Swapping side chains on a minibinder for an archaeal CoA-binding protein

The target, a CoA-binding protein from Archaea or possibly one domain of it: MMSIEDILLNTKKIAVIGASKDRTKPSRSVMRYLMRHGYICYPVNPTADYIGGIKAYKSILDIPDEIDVADVFLPSEKVMDVIDDIVKKGVKVLWLQEGIINEKAAEIARAHGIEVVMDKCMMKEHVKLRKEGKIESRPVLQDIPDDF

The starting binder, 94 residues long: SEEQREFARILKNKLDEIEEAAEIYFVNISSSSSGGSGDTEKLRSLLLRFFDRIRRYRRELDELDENGELDEEVFEEFEERLADLREELERRFQ

The two are predicted to dock like this:
């Protein structure tokens, strides 16, 4: 079982499932932060071709790269709609953001060897560990549009 | 010069800390389920304008760094501007 510190140190490619077209939503803040700290974010939204000027994918399966973390911003009851695709993609970690808890999806992920984090914000955990001196920011690897 | 690179590093770190604090406020406001949705939207709009200011300051700093214009006087002036920005953030969104 990986700690949050281990997850943050050993992952880079993040699928942001439920990424919003609306700049004011938590998914956008978390994406801005992660991209600035050396993660590569792939927005997933079934109704958008682009999120904030970054190419978006209809499904995690459409992403042409390996994905380390499925970072989920869907309502708890909708997580089951995407769990099979997440498992099929073969991510290392299923991360359900703040306020999102789905024990059934977690059970499915764990049965396939996927680490699960629930009800935590990737940004807030990264900030906490950085301020504690346990992790460091990494170089930016992705162009971040000015108004993202 | 070595001194100007250090000035740029210091200012970029301070701006990053301001932006980080703002992002945390943004997520906290966005996660609120309180009945005051109109007030929440106004706070989000104000915070978005704050991000626009952060981006403008970052562009200005990058230009000063690239052009070699970040001497001690410019550094001190910019540092004061960042301190004012940080204080404003905490005053408005604390």
């Amino acid at each position: 079982m990986m700690s949050i510190e281990d997850i943050l140190l050993n992952t880079k490619k993040i699928a942001v499932i439920g990424a919003s077209k609306d700049r004011t939503k938590p998914s956008r803040s978390v994406m801005r932060y992660l991209m600035r700290h050396g993660y590569i974010c792939y927005p997933v939204n079934p109704t958008a071709d682009y999120i904030g000027g970054i190419k978006a994918y209809k499904s995690i399966l459409d992403i042409p790269d390996e994905i380390d973390v499925a970072d989920v911003f869907l309502p708890s009851e909708k997580v089951m709609d995407v769990i099979d695709d997440i498992v099929k993609k073969g991510v290392k970690v299923l991360w359900l953001q703040e306020g999102i808890i789905n024990e059934k999806a977690a059970e499915i992920a764990r049965a396939h060897g996927i680490e699960v984090v629930m009800d935590k914000c990737m940004m807030k955990e990264h900030v906490k560990l950085r301020k504690e001196g346990k992790i460091e920011s990494r170089p930016v690897l992705q162009d971040i549009p000015d108004d993202f | 010069s070595e001194e100007q690179r250090e000035f740029a590093r210091i200012l970029k770190n301070k701006l990053d800390e301001i932006e980080e604090a703002a992002e945390i406020y943004f997520v906290n406001i966005s996660s609120s389920s309180s009945g005051g949705s109109g007030d929440t939207e106004k706070l989000r709009s104000l915070l978005l304008r704050f991000f626009d200011r952060i981006r403008r300051y970052r562009r200005e700093l990058d230009e000063l760094d690239e052009n070699g214009e970040l001497d001690e006087e410019v550094f001190e002036e910019f540092e004061e501007r960042l301190a004012d920005l940080r204080e404003e953030l905490e005053r408005r969104f604390q």

The site combines the target's helical residues around Y33 and V127 with loops at R23 to K25 and D146. It is rich in arginine and lysine, and the binder meets it with its first two helices. All structures and outcomes here are computer predictions, not measurements. Swaps always name binder residues, and each candidate is compared with the working design, the best so far.

What does R58K do, where the second helix holds an arginine near the target's like-charged R36? The candidate is expected to be a weaker binder. The lysine makes no steady contact, and binder D16 loses its salt bridge to R36, so the cost may be indirect.

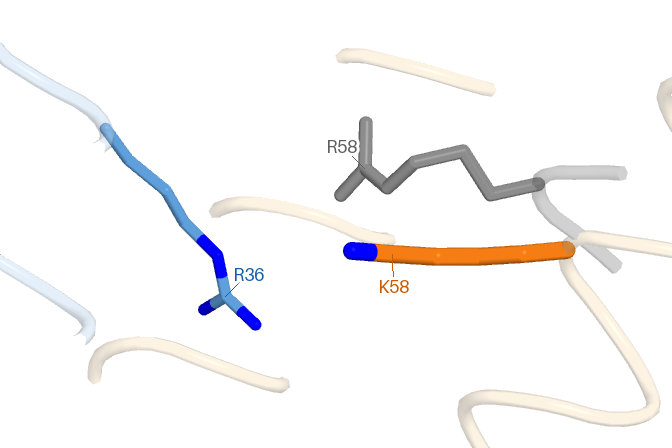
R58K near target R36, with the old side chain gray, the new one orange and target residues blue. These views use one predicted model apiece and draw its polar contacts as dashes; the description keeps to bonds found in a majority of the models.

How does E23K/V27L/R44S fare? Binder E23 bonds to target S29 and R32 and, like V27, touches M123, while R44 rests on target T24. The modelled interface deteriorates sharply, leaving no reliable placement. Lysine facing R32 is a plausible culprit, though the swaps are not separated.

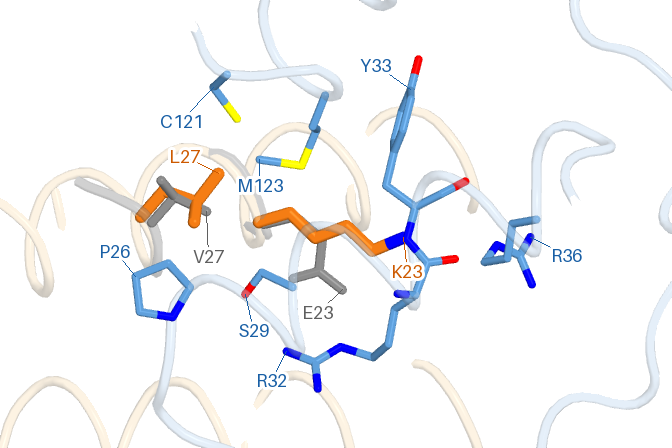
E23K and V27L laid onto the earlier pose, near target S29, R32 and M123.

What about I24F/D52P/R55A? Binder I24 lies against target V127, D52 grazes R23, and R55 hydrogen-bonds to the backbone of D146. The candidate is far less likely to bind, by the model, and finds no settled position. Proline may disrupt the second helix, but any of the swaps could contribute.

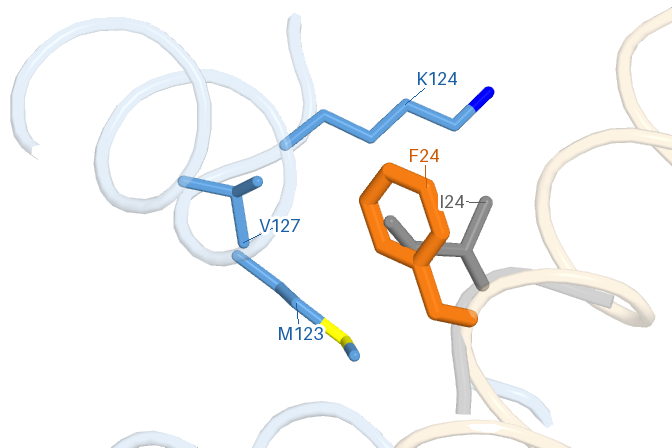
I24F beside target M123, K124 and V127.

And E23N/R44L/L48G, which alters the partner of target S29 and R32 along with residues resting on the T24 loop? It is expected to reduce affinity greatly. No dependable pose emerges, perhaps because glycine both removes packing and loosens a helix.

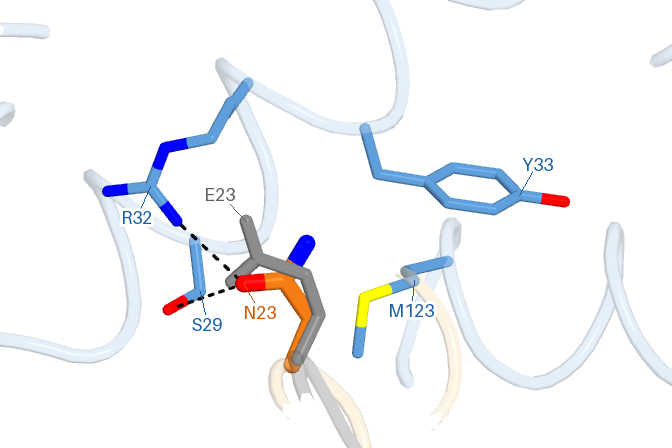
E23N beside target S29, R32, Y33 and M123.

What happens with E20L, at a first-helix glutamate that touches target Y33 and V127 and pairs with R130 and K131? The modelled interface deteriorates, and the binder's placement becomes uncertain. Leucine can pack but cannot form salt bridges, which probably matter here.

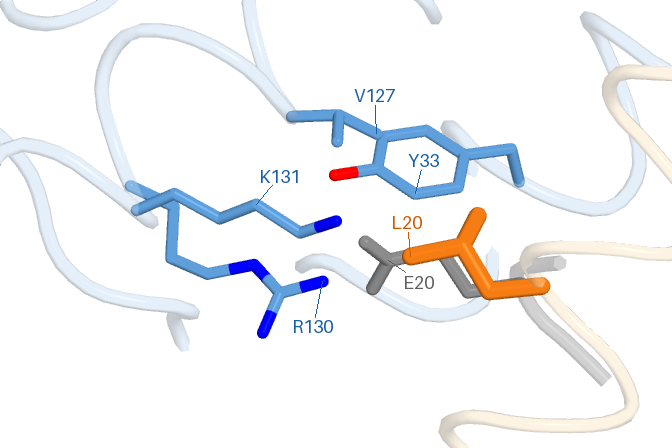
E20L among target Y33, V127, R130 and K131.

How does I24K affect the spot where isoleucine meets target V127? A much weaker binder is expected, with no convincing pose. Lysine probably suits neither this greasy patch nor the positive charges around it.

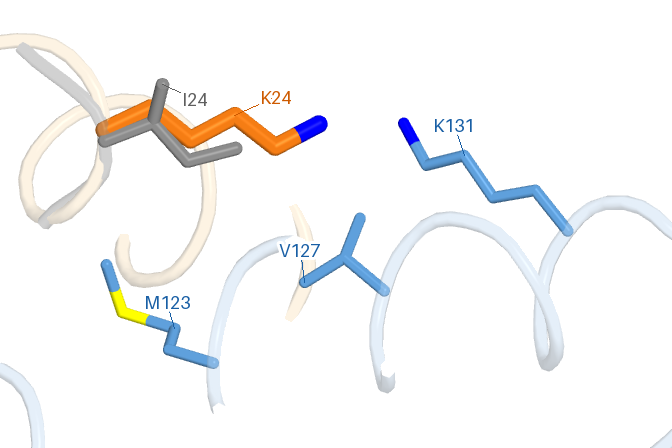
I24K laid onto the earlier pose, near target M123, V127 and K131.

What comes of V27L/S30H/D52E? Binder V27 touches target M123, S30 bonds to the T24 backbone and rests on P26, and D52 grazes R23. The set is expected to enhance affinity and becomes the working design. L27 reaches target P26, S29 and K124, H30 stays on P26, and E52 has no steady partner. Binder E17 gains a salt bridge to K131, while D16 loses its own to R36. Leucine's longer reach may help, though no swap is tested alone.

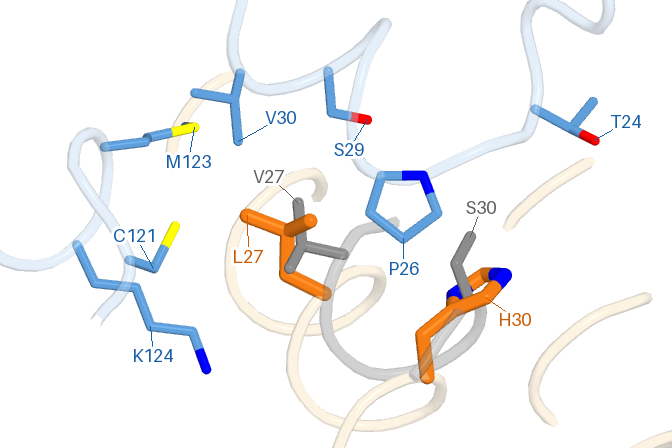
V27L and S30H near target T24, P26, S29, M123 and K124.

What does R55V do, replacing an arginine close to the target's R23? By the model, the candidate is less likely to bind. Valine only brushes R23 and D146, and binder D62 now sits near the like-charged D146. Arginine's length and charge may suit that acidic loop.

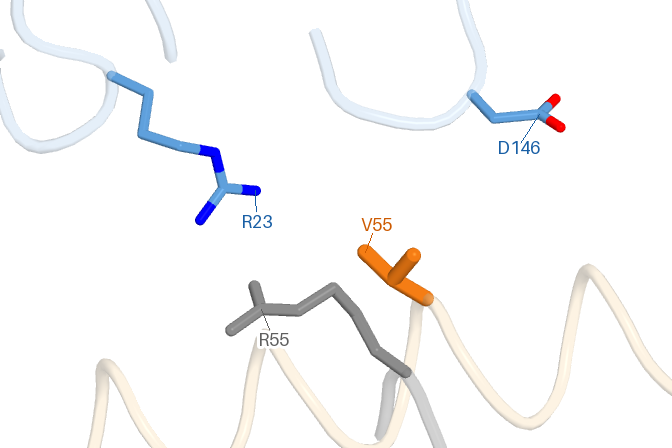
R55V with target R23 and D146.

And E23A, at the glutamate that engages target S29, R32 and M123? The modelled interface improves, and the swap is carried forward. Alanine touches only M123, but binder E19 shifts its salt bridge from R36 to R32, and D16 regains R36. A small residue seems to let its acidic neighbours pair more favorably.

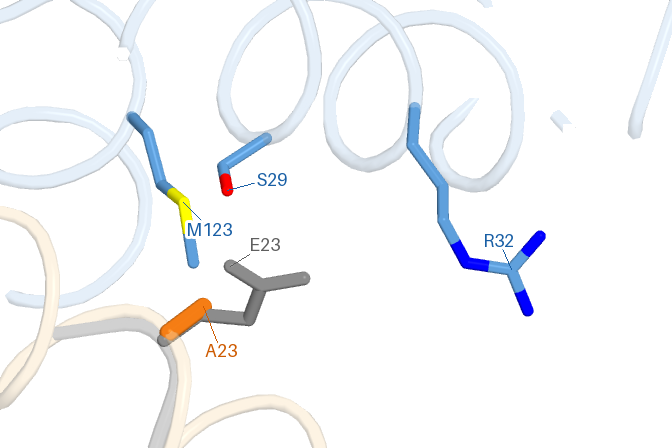
E23A with target S29, R32 and M123.

How does A23R/L27T/L48F fare, given that A23 touches target M123, L27 covers P26, V30 and M123, and L48 meets T24? Predicted affinity falls steeply, and the model cannot place the binder reliably. Arginine may crowd and repel R32, while threonine offers less hydrophobic surface.

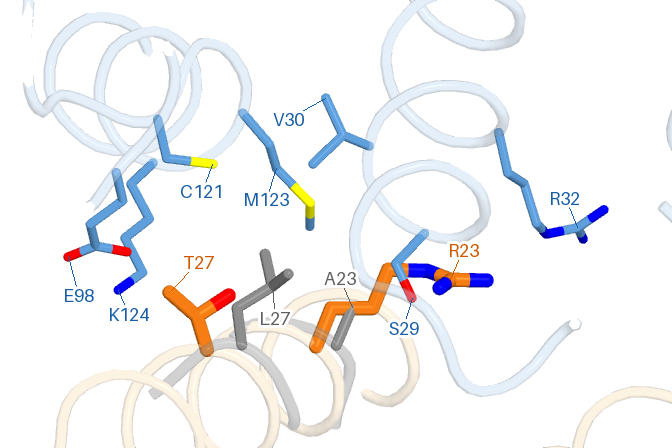
L27T and A23R laid onto the earlier pose, near target V30, R32 and M123.

What about E17P/L27V/R55S? Binder E17 now has no steady partner, L27 fills the patch by target P26, and R55 leans on R23. This is expected to be a far weaker binder, with no clear docking position. Proline within the first helix is one suspect, alongside the shortened side chains.

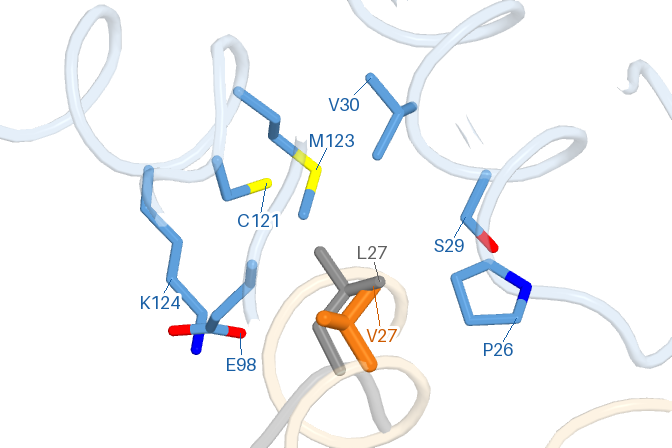
L27V near target P26, V30, M123 and K124.

What follows from L43R/L48G/R55S, where L43 has no steady contact, L48 touches target T24 and R55 touches R23? The modelled interface deteriorates badly. None of the new residues holds the target, and binder E20 loses its salt bridge to K131. The second helix appears to lose its grip on the loop.

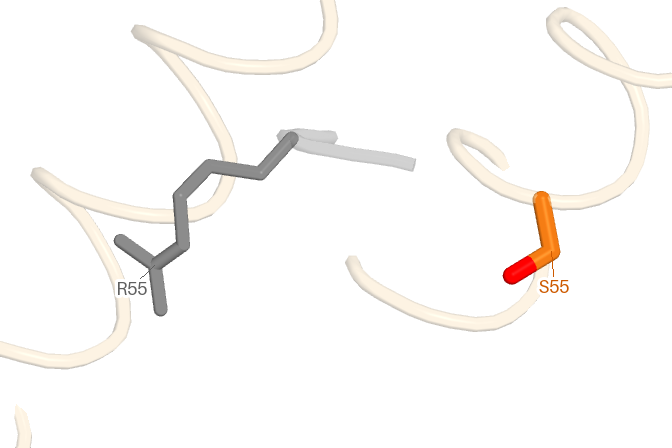
R55S with the old binder laid onto the new pose, and no target residue close enough to draw.

And D16S/E17A/E20V, covering the unpaired E17 and the binder's partners for target R36, R130 and K131? The model makes binding much less likely and gives no trustworthy pose. Removing so much negative charge probably leaves this basic surface poorly matched.

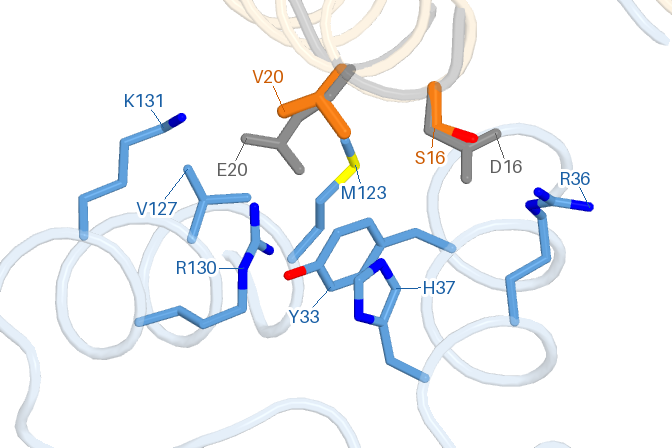
E20V and D16S laid onto the earlier pose, near target R36, V127, R130 and K131.

What does A23K do alone, where alanine sits against target M123? It is expected to reduce affinity severely, and the pose becomes unreliable. A long, positive side chain beside target R32 seems unwelcome, consistent with the earlier candidates carrying lysine or arginine here.

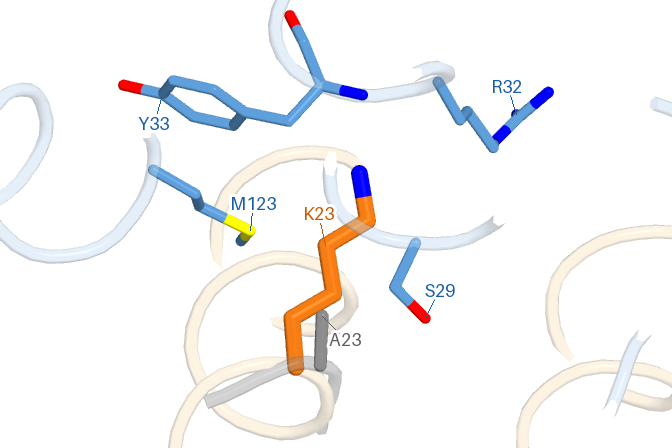
A23K laid onto the earlier pose, near target S29, R32, Y33 and M123.

How about R44N, at the arginine now hydrogen-bonded to target T24? Predicted binding is essentially unchanged, and the working design stays. Asparagine makes no steady contact, while binder L48 picks up R23 and R55 moves to D147. The hydrogen bond looks dispensable.

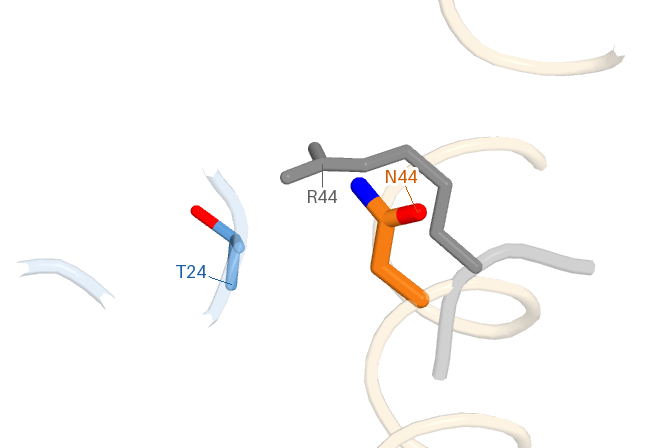
R44N with target T24.

What happens with D16N/E20F/R44N, which pairs that swap with changes to the acids bridging target R36, R130 and K131? A much weaker binder is predicted. N16 hydrogen-bonds to R36, and F20 lies against Y33, R36, H37 and M123. Since R44N alone is neutral, the lost salt bridges are the likely cost, which aromatic packing does not repay.

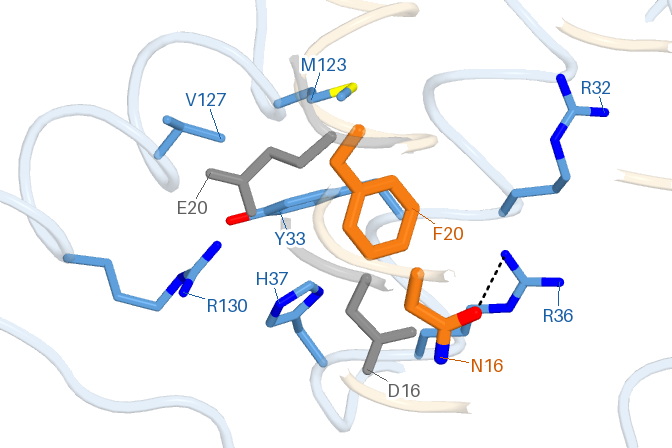
E20F and D16N near target Y33, R36, H37, M123 and R130.

What comes of F26V/R44L/F50Y, where F26 and R44 both contact target T24 and F50 has no steady partner? The candidate is expected to be a stronger binder and becomes the working design. L44 packs against T24, V26 just skims T24 and S29, and Y50 makes no lasting contact. Binder L27, H30 and L48 add packing on target K124, K25 and R23, respectively. The binder may sit more snugly on the loop, but the credit cannot be divided.

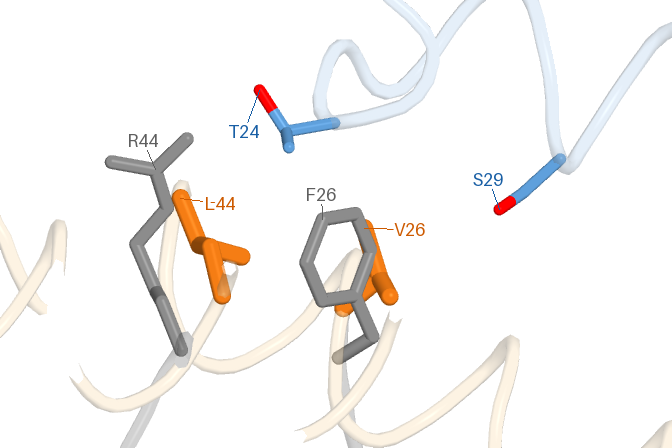
F26V and R44L with target T24 and S29.

And R58M, at the arginine near the target's like-charged R32 and R36? The modelled interface deteriorates greatly. Methionine has no steady partner, and binder R55 now lies near R32 and bonds to the D146 backbone. Removing repulsion might seem helpful, and the contacts do not explain why both replacements of R58 lose ground.

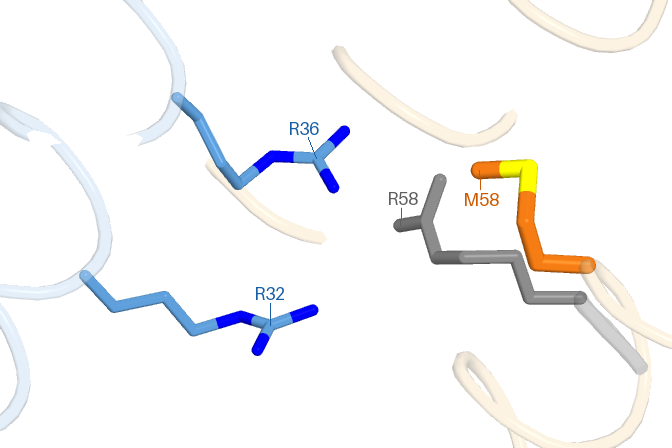
R58M with target R32 and R36.

The best design overall carries E23A/F26V/V27L/S30H/R44L/F50Y/D52E, has a confidently modelled interface, and is expected to be a far stronger binder than the start: SEEQREFARILKNKLDEIEEAAAIYVLNIHSSSSGGSGDTEKLLSLLLRYFERIRRYRRELDELDENGELDEEVFEEFEERLADLREELERRFQ

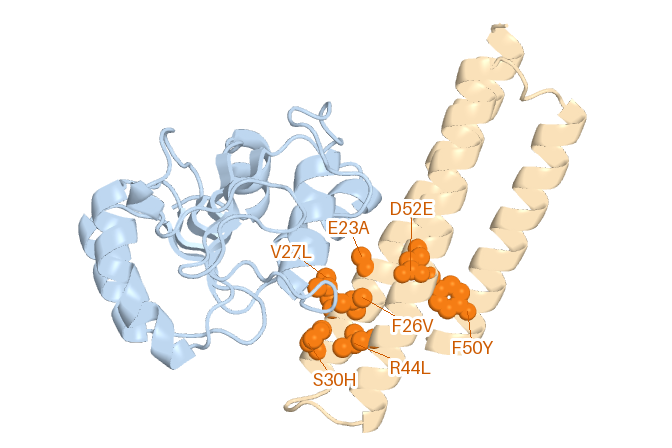
The final complex, with the target pale blue, the binder pale orange and side chains that differ from the start as orange spheres.

For this target, the predictions favor an acidic first helix, with binder D16, E19 and E20 pairing with target R36, R32, and R130 and K131. The evidence is clearest for E20. They favor small alanine at binder position 23 against M123, and hydrophobic I24 and L27 over the patch formed by target P26, V30, M123 and V127. Binder N28 hydrogen-bonds to K124, while H30, L44 and L48 hold the target's R23 to P26 stretch, though those choices are never isolated. Arginine is preferred at binder positions 55 and 58, despite nearby positive charges.

The predictions disfavor positive side chains at binder positions 23 and 24 and hydrophobic replacements for E20. Proline or glycine within the contacting helices also looks risky, although these appear only alongside other swaps.